Client: The target is an ABM domain-containing protein from Alphaproteobacteria: MTRPQTDGYVVVVEFLVRGDLLNQFREAMMENAATSLRDEPGCSVFDVCQDSEQPERIHLYEVYGSRADFDFHLKSAHFLSFNEASQPWVLEKKVQTFERIAAPSGGH

The starting design is a 67-residue minibinder: QNYTMIKDDEGETFEFGPDGTLLAYKVSPERAARAAELFRRYQAAMDRGDYAEARRLVREIRAVVLD

A model of the two together, with the target as the first chain:
């Protein structure tokens, strides 16, 4: 019996950031996101979102070709640099992963 | 690989699975159960916006895990 083929590996991350360090976090995250999209063939989406009512809450929506492509991201110099630099700025981090079943019309 | 990482005022981090399982620390079963209970209360406080209580609960988690 084989599993149905899926259309990507999705990672959703929620950060609660210290308010006085939010600007630094956003700048570092924008660089991490841009570098991921530029340098990782397996990274197709890296959206950086801010909660409209609680600006200290940042949400990421990331799509990779596979779990292995996400593992590659986790070992990249740009991720490791971001992760180390941002540690003092973050109060809470929640990580969820999914297999993407479909991306009708909106899977840009 | 779902998890929540929280950081206390001293910079220590604590990681919990979605069921409240304390990750990364070896503690007695009794301390692990207490930490899981505190984490559930932490989540409830965060959900209702009671950030003062949430921070107090993080300090209690620290005490249970490290003391």
């Amino acid at each position: 019996m084989t599993r149905p083929q899926t259309d990507g590996y999705v990672v959703v991350v929620e950060f609660l950031v210290r308010g006085d360090l939010l600007n630094q976090f956003r700048e570092a995250m924008m660089e991490n996101a841009a570098t991921s999209l530029r340098d990782e063939p397996g990274c197709s989406v890296f959206d950086v979102c801010q909660d409209s009512e609680q600006p200290e809450r940042i949400h990421l929506y990331e799509v990779y070709g596979s779990r292995a492509d996400f593992d590659f991201h986790l070992k990249s110099a740009h991720f490791l640099s971001f992760n180390e630099a941002s540690q003092p700025w973050v109060l809470e981090k929640k990580v969820q992963t999914f297999e993407r079943i479909a991306a009708p019309s909106g899977g840009h | 690989q779902n998890y929540t990482m929280i950081k206390d005022d001293e910079g220590e981090t604590f990681e919990f699975g979605p069921d409240g399982t304390l990750l990364a620390y070896k503690v007695s079963p009794e301390r692990a159960a207490r930490a899981a209970e505190l984490f559930r209360r932490y989540q409830a406080a965060m959900d209702r916006g009671d950030y003062a209580e949430a921070r107090r609960l993080v300090r209690e988690i620290r005490a249970v895990v490290l003391d």

How does it sit?

Consultant: Its first strand pairs with a target strand, binder Y3, M5 and K7 making backbone hydrogen bonds to target V95, K93 and L91. From the binder's helices, Y42 and Y51 hydrogen-bond to target E92 and Q54. All structures and binding effects here are computed, with none tested experimentally.

Client: Binder Y25 lies in a loop with no steady target contact. What does Y25R do?

Consultant: Predicted affinity rises, and Y25R is carried forward. The arginine makes no lasting contact either, so the interface doesn't explain the gain.

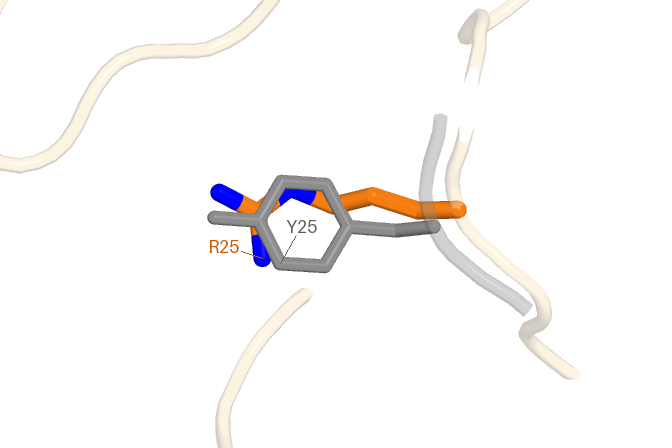
Y25R, with no target residue near enough to draw; close-ups show old side chains in gray, new ones in orange and target residues in blue. Dashes in these pictures mark polar contacts in a single prediction; some don't hold up in repeat predictions, and the text doesn't count them.

Client: In the helices, M46 grazes target L16, R57 and E92, while Y51 bonds to target Q54. What about M46W with Y51T?

Consultant: Predicted affinity falls sharply. Tryptophan rests against target L16 and R57, and threonine loses the Q54 bond. Either the added bulk or the lost bond could be responsible.

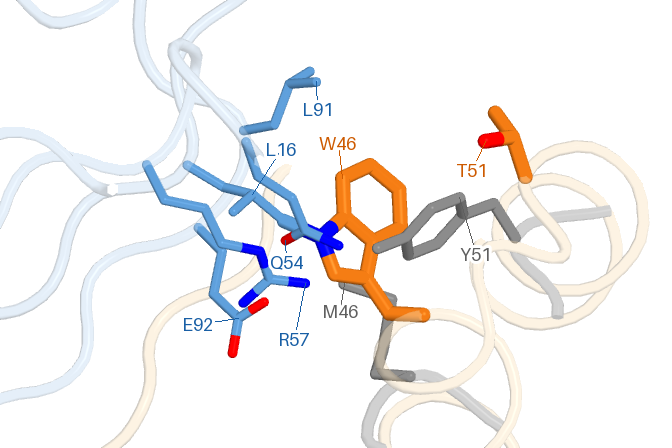
M46W and Y51T, with target L16, Q54, R57 and E92.

Client: Terminal Q1 brushes target R67, V95 and T97, and Y42 both packs against and bonds to target E92. How does Q1R with Y42F fare?

Consultant: There is a large fall in predicted affinity. The binder has no reliable modeled placement, and this variant cannot separate the two substitutions.

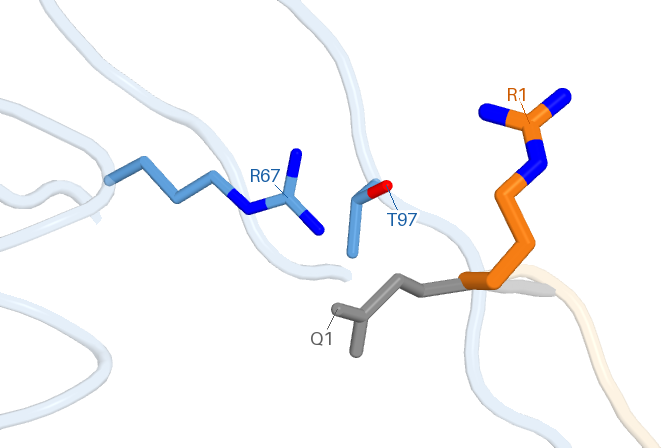
Q1R, with target R67 and T97.

Client: M5 pairs with target K93 and lies against it. What happens with M5R?

Consultant: Predicted affinity falls. The backbone bond survives, but arginine puts a positive charge beside that lysine, probably causing repulsion. Binder K7 also loses its packing against target L91.

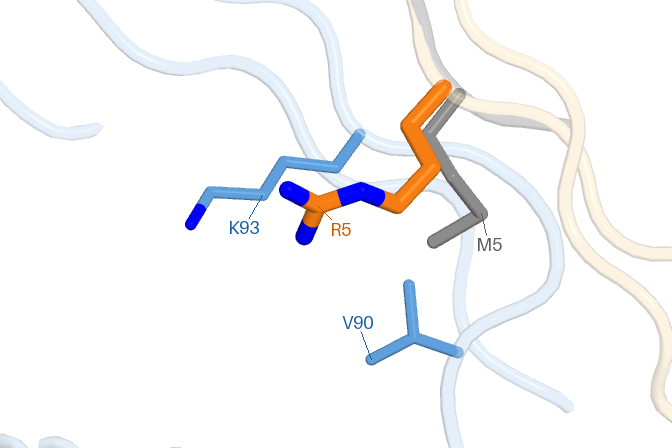
M5R, with target V90 and K93.

Client: And M5I, at that same contact with target K93?

Consultant: It also lowers predicted affinity. Both pairing and packing persist, so the contacts offer no explanation; perhaps flexible methionine fits better than branched isoleucine.

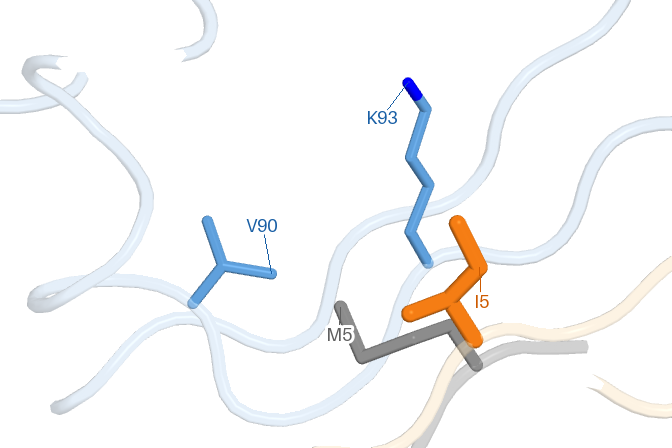
M5I, with target V90 and K93.

Client: On the same strand, T4 sits against target E92 and K94. What does T4W do?

Consultant: Predicted affinity drops steeply. Tryptophan keeps the K94 contact but loses E92, although binder Q1 gains a backbone hydrogen bond to target T97. The site may be too tight for a large ring.

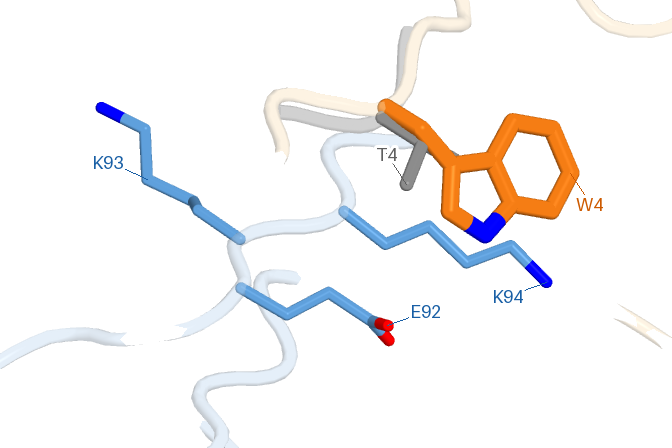
T4W, with target E92, K93 and K94.

Client: What about Y42F alone, where the tyrosine bonds to target E92?

Consultant: Predicted affinity falls sharply, and the binder's position becomes uncertain. Phenylalanine lacks only the hydroxyl, which suggests that its hydrogen bond to the glutamate is an anchor.

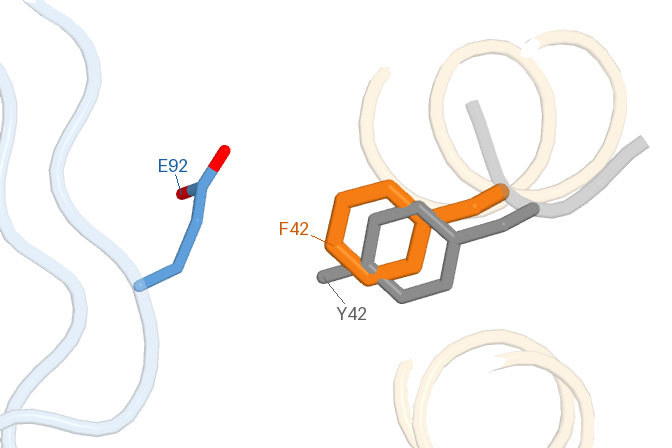
Y42F, with target E92.

Client: K7 pairs with and leans on target L91, and bonds to the backbone of target Q87. What comes of K7T?

Consultant: Predicted affinity rises, making this the best design so far. Threonine keeps the pairing and bonds to the backbone of target V90, while binder T13 settles against target Q87. These new contacts plausibly outweigh the lost ones.

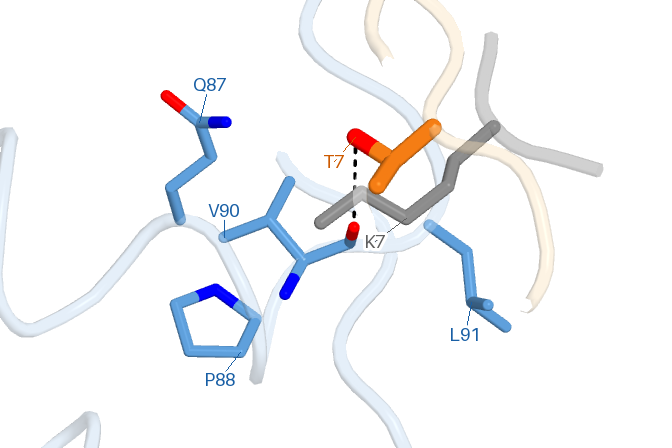
K7T, with target Q87, V90 and L91.

Client: Strand residue I6 lightly touches target L91 and E92, and Y42 holds that glutamate. What of I6L with Y42I?

Consultant: This variant lowers predicted affinity. Leucine packs against target E92, but isoleucine makes no stable contact. Binder D9 gains a salt bridge to target R18, and binder Q43 bonds to target E92 and K94, perhaps partly compensating for the missing tyrosine.

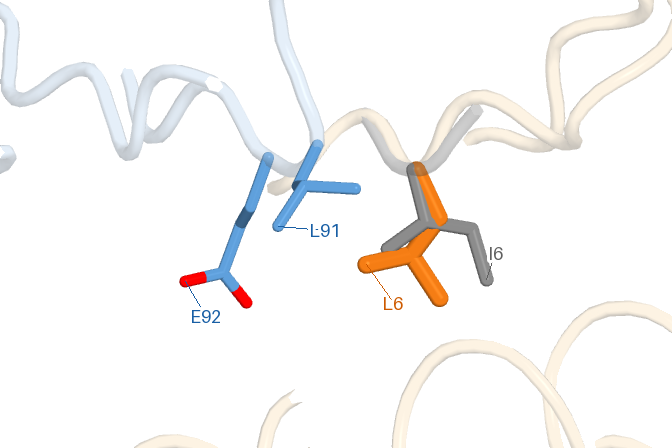
I6L, with target L91 and E92.

Client: Loop residue N2 rests on target Q96 and bonds to the backbone of target T97. How does N2W do?

Consultant: Predicted affinity falls a long way, and no dependable binding arrangement emerges. Tryptophan probably cannot reproduce the small amide's fit and hydrogen bond.

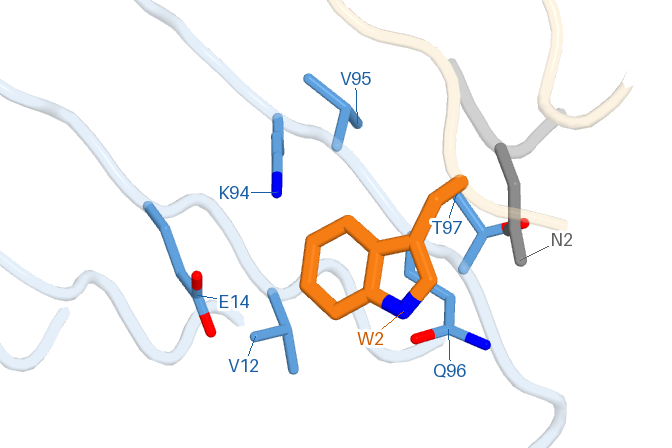
N2W, with target residues including Q96 and T97.

Client: Y3 lies against target K93 and V95, and T7 bonds to target V90 and L91. What about Y3L with T7W?

Consultant: The result is a steep fall in predicted affinity. Tryptophan spreads over target Q87, V90, E92 and K93, but leucine keeps only its backbone pairing. Binder N2 loses its bond to target T97, and binder T13 leaves target Q87. The strand's start may be loosened, though either substitution could be the cause.

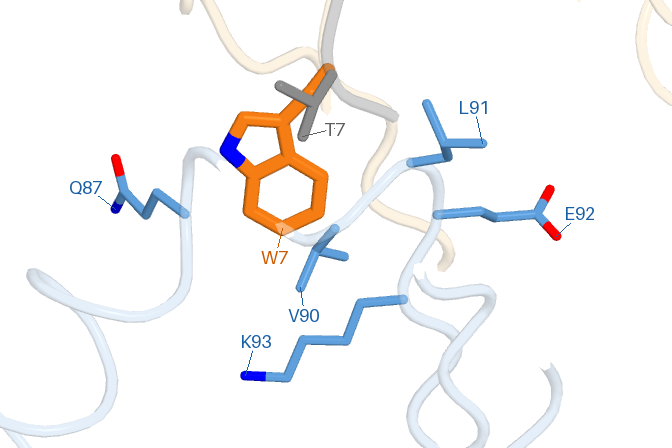
T7W, with target Q87, V90, L91, E92 and K93.

Client: With T7 still bonded to target V90 and L91, what does T7Y do alongside V64A, a helix position without steady target contact?

Consultant: Predicted affinity rises, and both join the best design so far. Tyrosine keeps the pairing and covers target Q87, V90, L91, E92 and K93. Binder D9 gains a salt bridge to target R18, while Y3 and M5 stop packing against target K93. The ring's broad contact is the likely reason, but V64A may contribute.

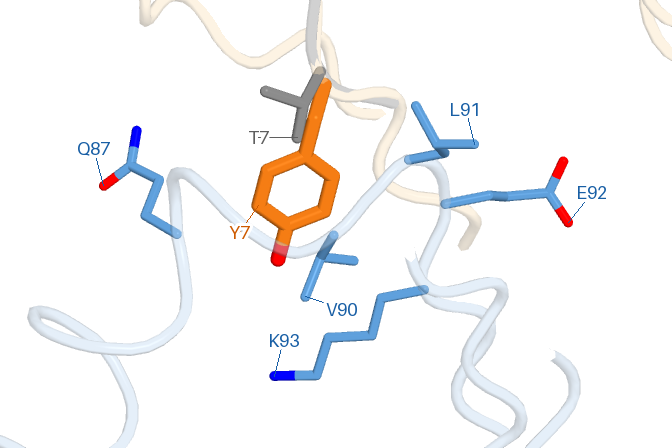
T7Y, with target Q87, V90, L91, E92 and K93.

Client: Y51 now hydrogen-bonds to target R57. What does Y51T do alone?

Consultant: Predicted affinity holds about level, and Y51 stays. Threonine gives up the contact, so that bond seems dispensable. This casts suspicion on M46W in the earlier pair, although the surrounding design has changed.

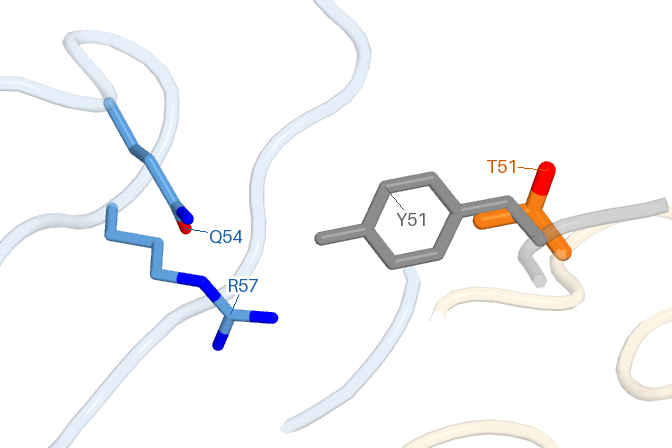
Y51T, with target Q54 and R57.

Client: Y7 covers target Q87 and V90 through K93, and Y51 bonds to target R57. What about Y7F with Y51F?

Consultant: Predicted affinity falls. F7 touches the same residues, F51 only skims target R57, and binder G11 loses its backbone bond to target Q87. Since position 51 tolerates threonine, the missing hydroxyl at 7 is the likelier cause.

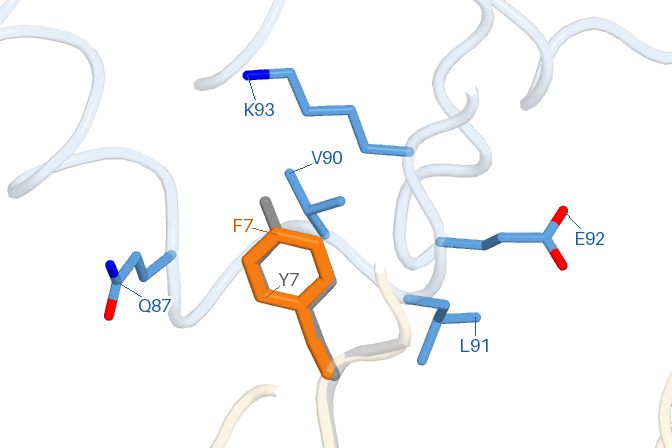
Y7F, with target Q87, V90, L91, E92 and K93.

Client: And Y7F on that same patch together with Y3F, where Y3 pairs with and rests on target V95?

Consultant: Here predicted affinity falls sharply. F3 keeps its contacts, but F7 loses target K93, and binder G11 again loses its bond. Both hydroxyls may matter, though the contacts don't fully explain so large a drop.

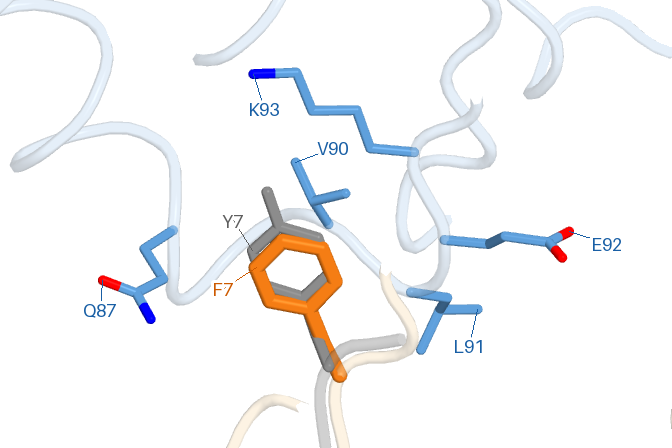
Y7F in this variant, with target Q87, V90, L91, E92 and K93.

Client: M46 grazes target L16, R57 and E92, and Y51 bonds to that arginine. How does M46Y with Y51E fare?

Consultant: Predicted affinity goes down. The new tyrosine meets target L16, while the glutamate sits near target E56, also negative. Binder M5 replaces Y7 in packing against target K93. Charge repulsion or bulk at 46 could account for the loss.

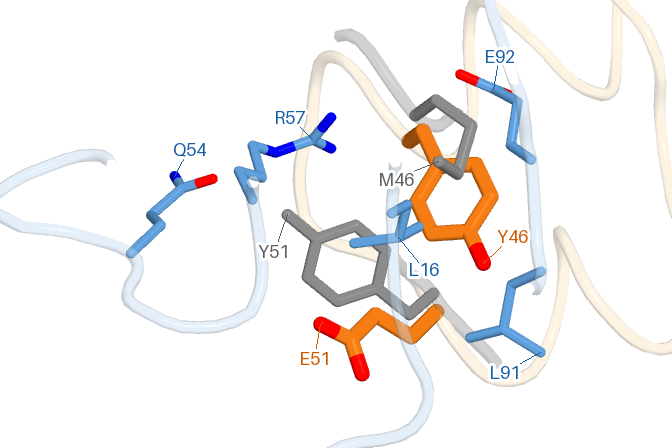
M46Y and Y51E, with target L16, Q54, R57 and E92.

Client: Y7 covers the patch around target L91, and loop residue D9 forms a salt bridge with target R18. What about Y7R with D9S?

Consultant: Predicted affinity drops greatly. Arginine bonds to target Q87 but packs against only Q87 and L91; the salt bridge and binder G11's bond disappear. Binder M5 and Y51 regain target K93 and Q54, and binder R55 no longer sits near the like-charged target R18. These gains apparently cannot offset losing the ring and bridge together.

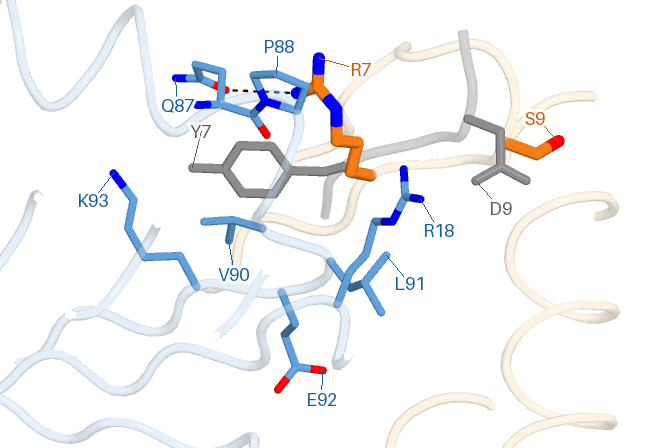
Y7R and D9S, with target residues including R18, Q87 and L91.

Client: Which design is best overall?

Consultant: The one carrying Y25R, K7Y and V64A, with predicted affinity far above the start: QNYTMIYDDEGETFEFGPDGTLLARKVSPERAARAAELFRRYQAAMDRGDYAEARRLVREIRAAVLD

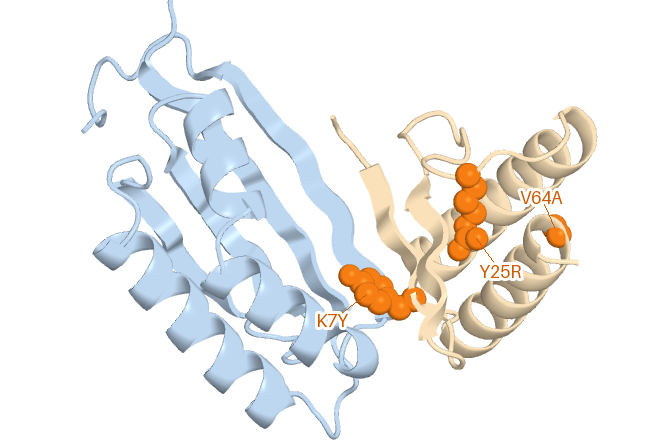
The final complex, with the target pale blue, the binder pale orange, and the Y25R, K7Y and V64A side chains as orange spheres.

Client: What does this target want from a binder?

Consultant: The predictions favor a strand pairing with target V95, K93 and L91 through binder positions 3, 5 and 7. Along it they favor a small hydrogen-bonding residue at 2, compact threonine at 4, methionine at 5, and probably tyrosine at 3 and 7. Beyond the strand, they favor tyrosine at 42, its hydroxyl reaching target E92, and possibly an acid at 9 facing target R18. Position 51 is more forgiving.

They disfavor tryptophan at 2 or 4, arginine or isoleucine at 5, and removing the hydroxyl at 42. With less certainty, because the evidence comes from paired substitutions, they also disfavor large rings at 46 and negative charge near target E56.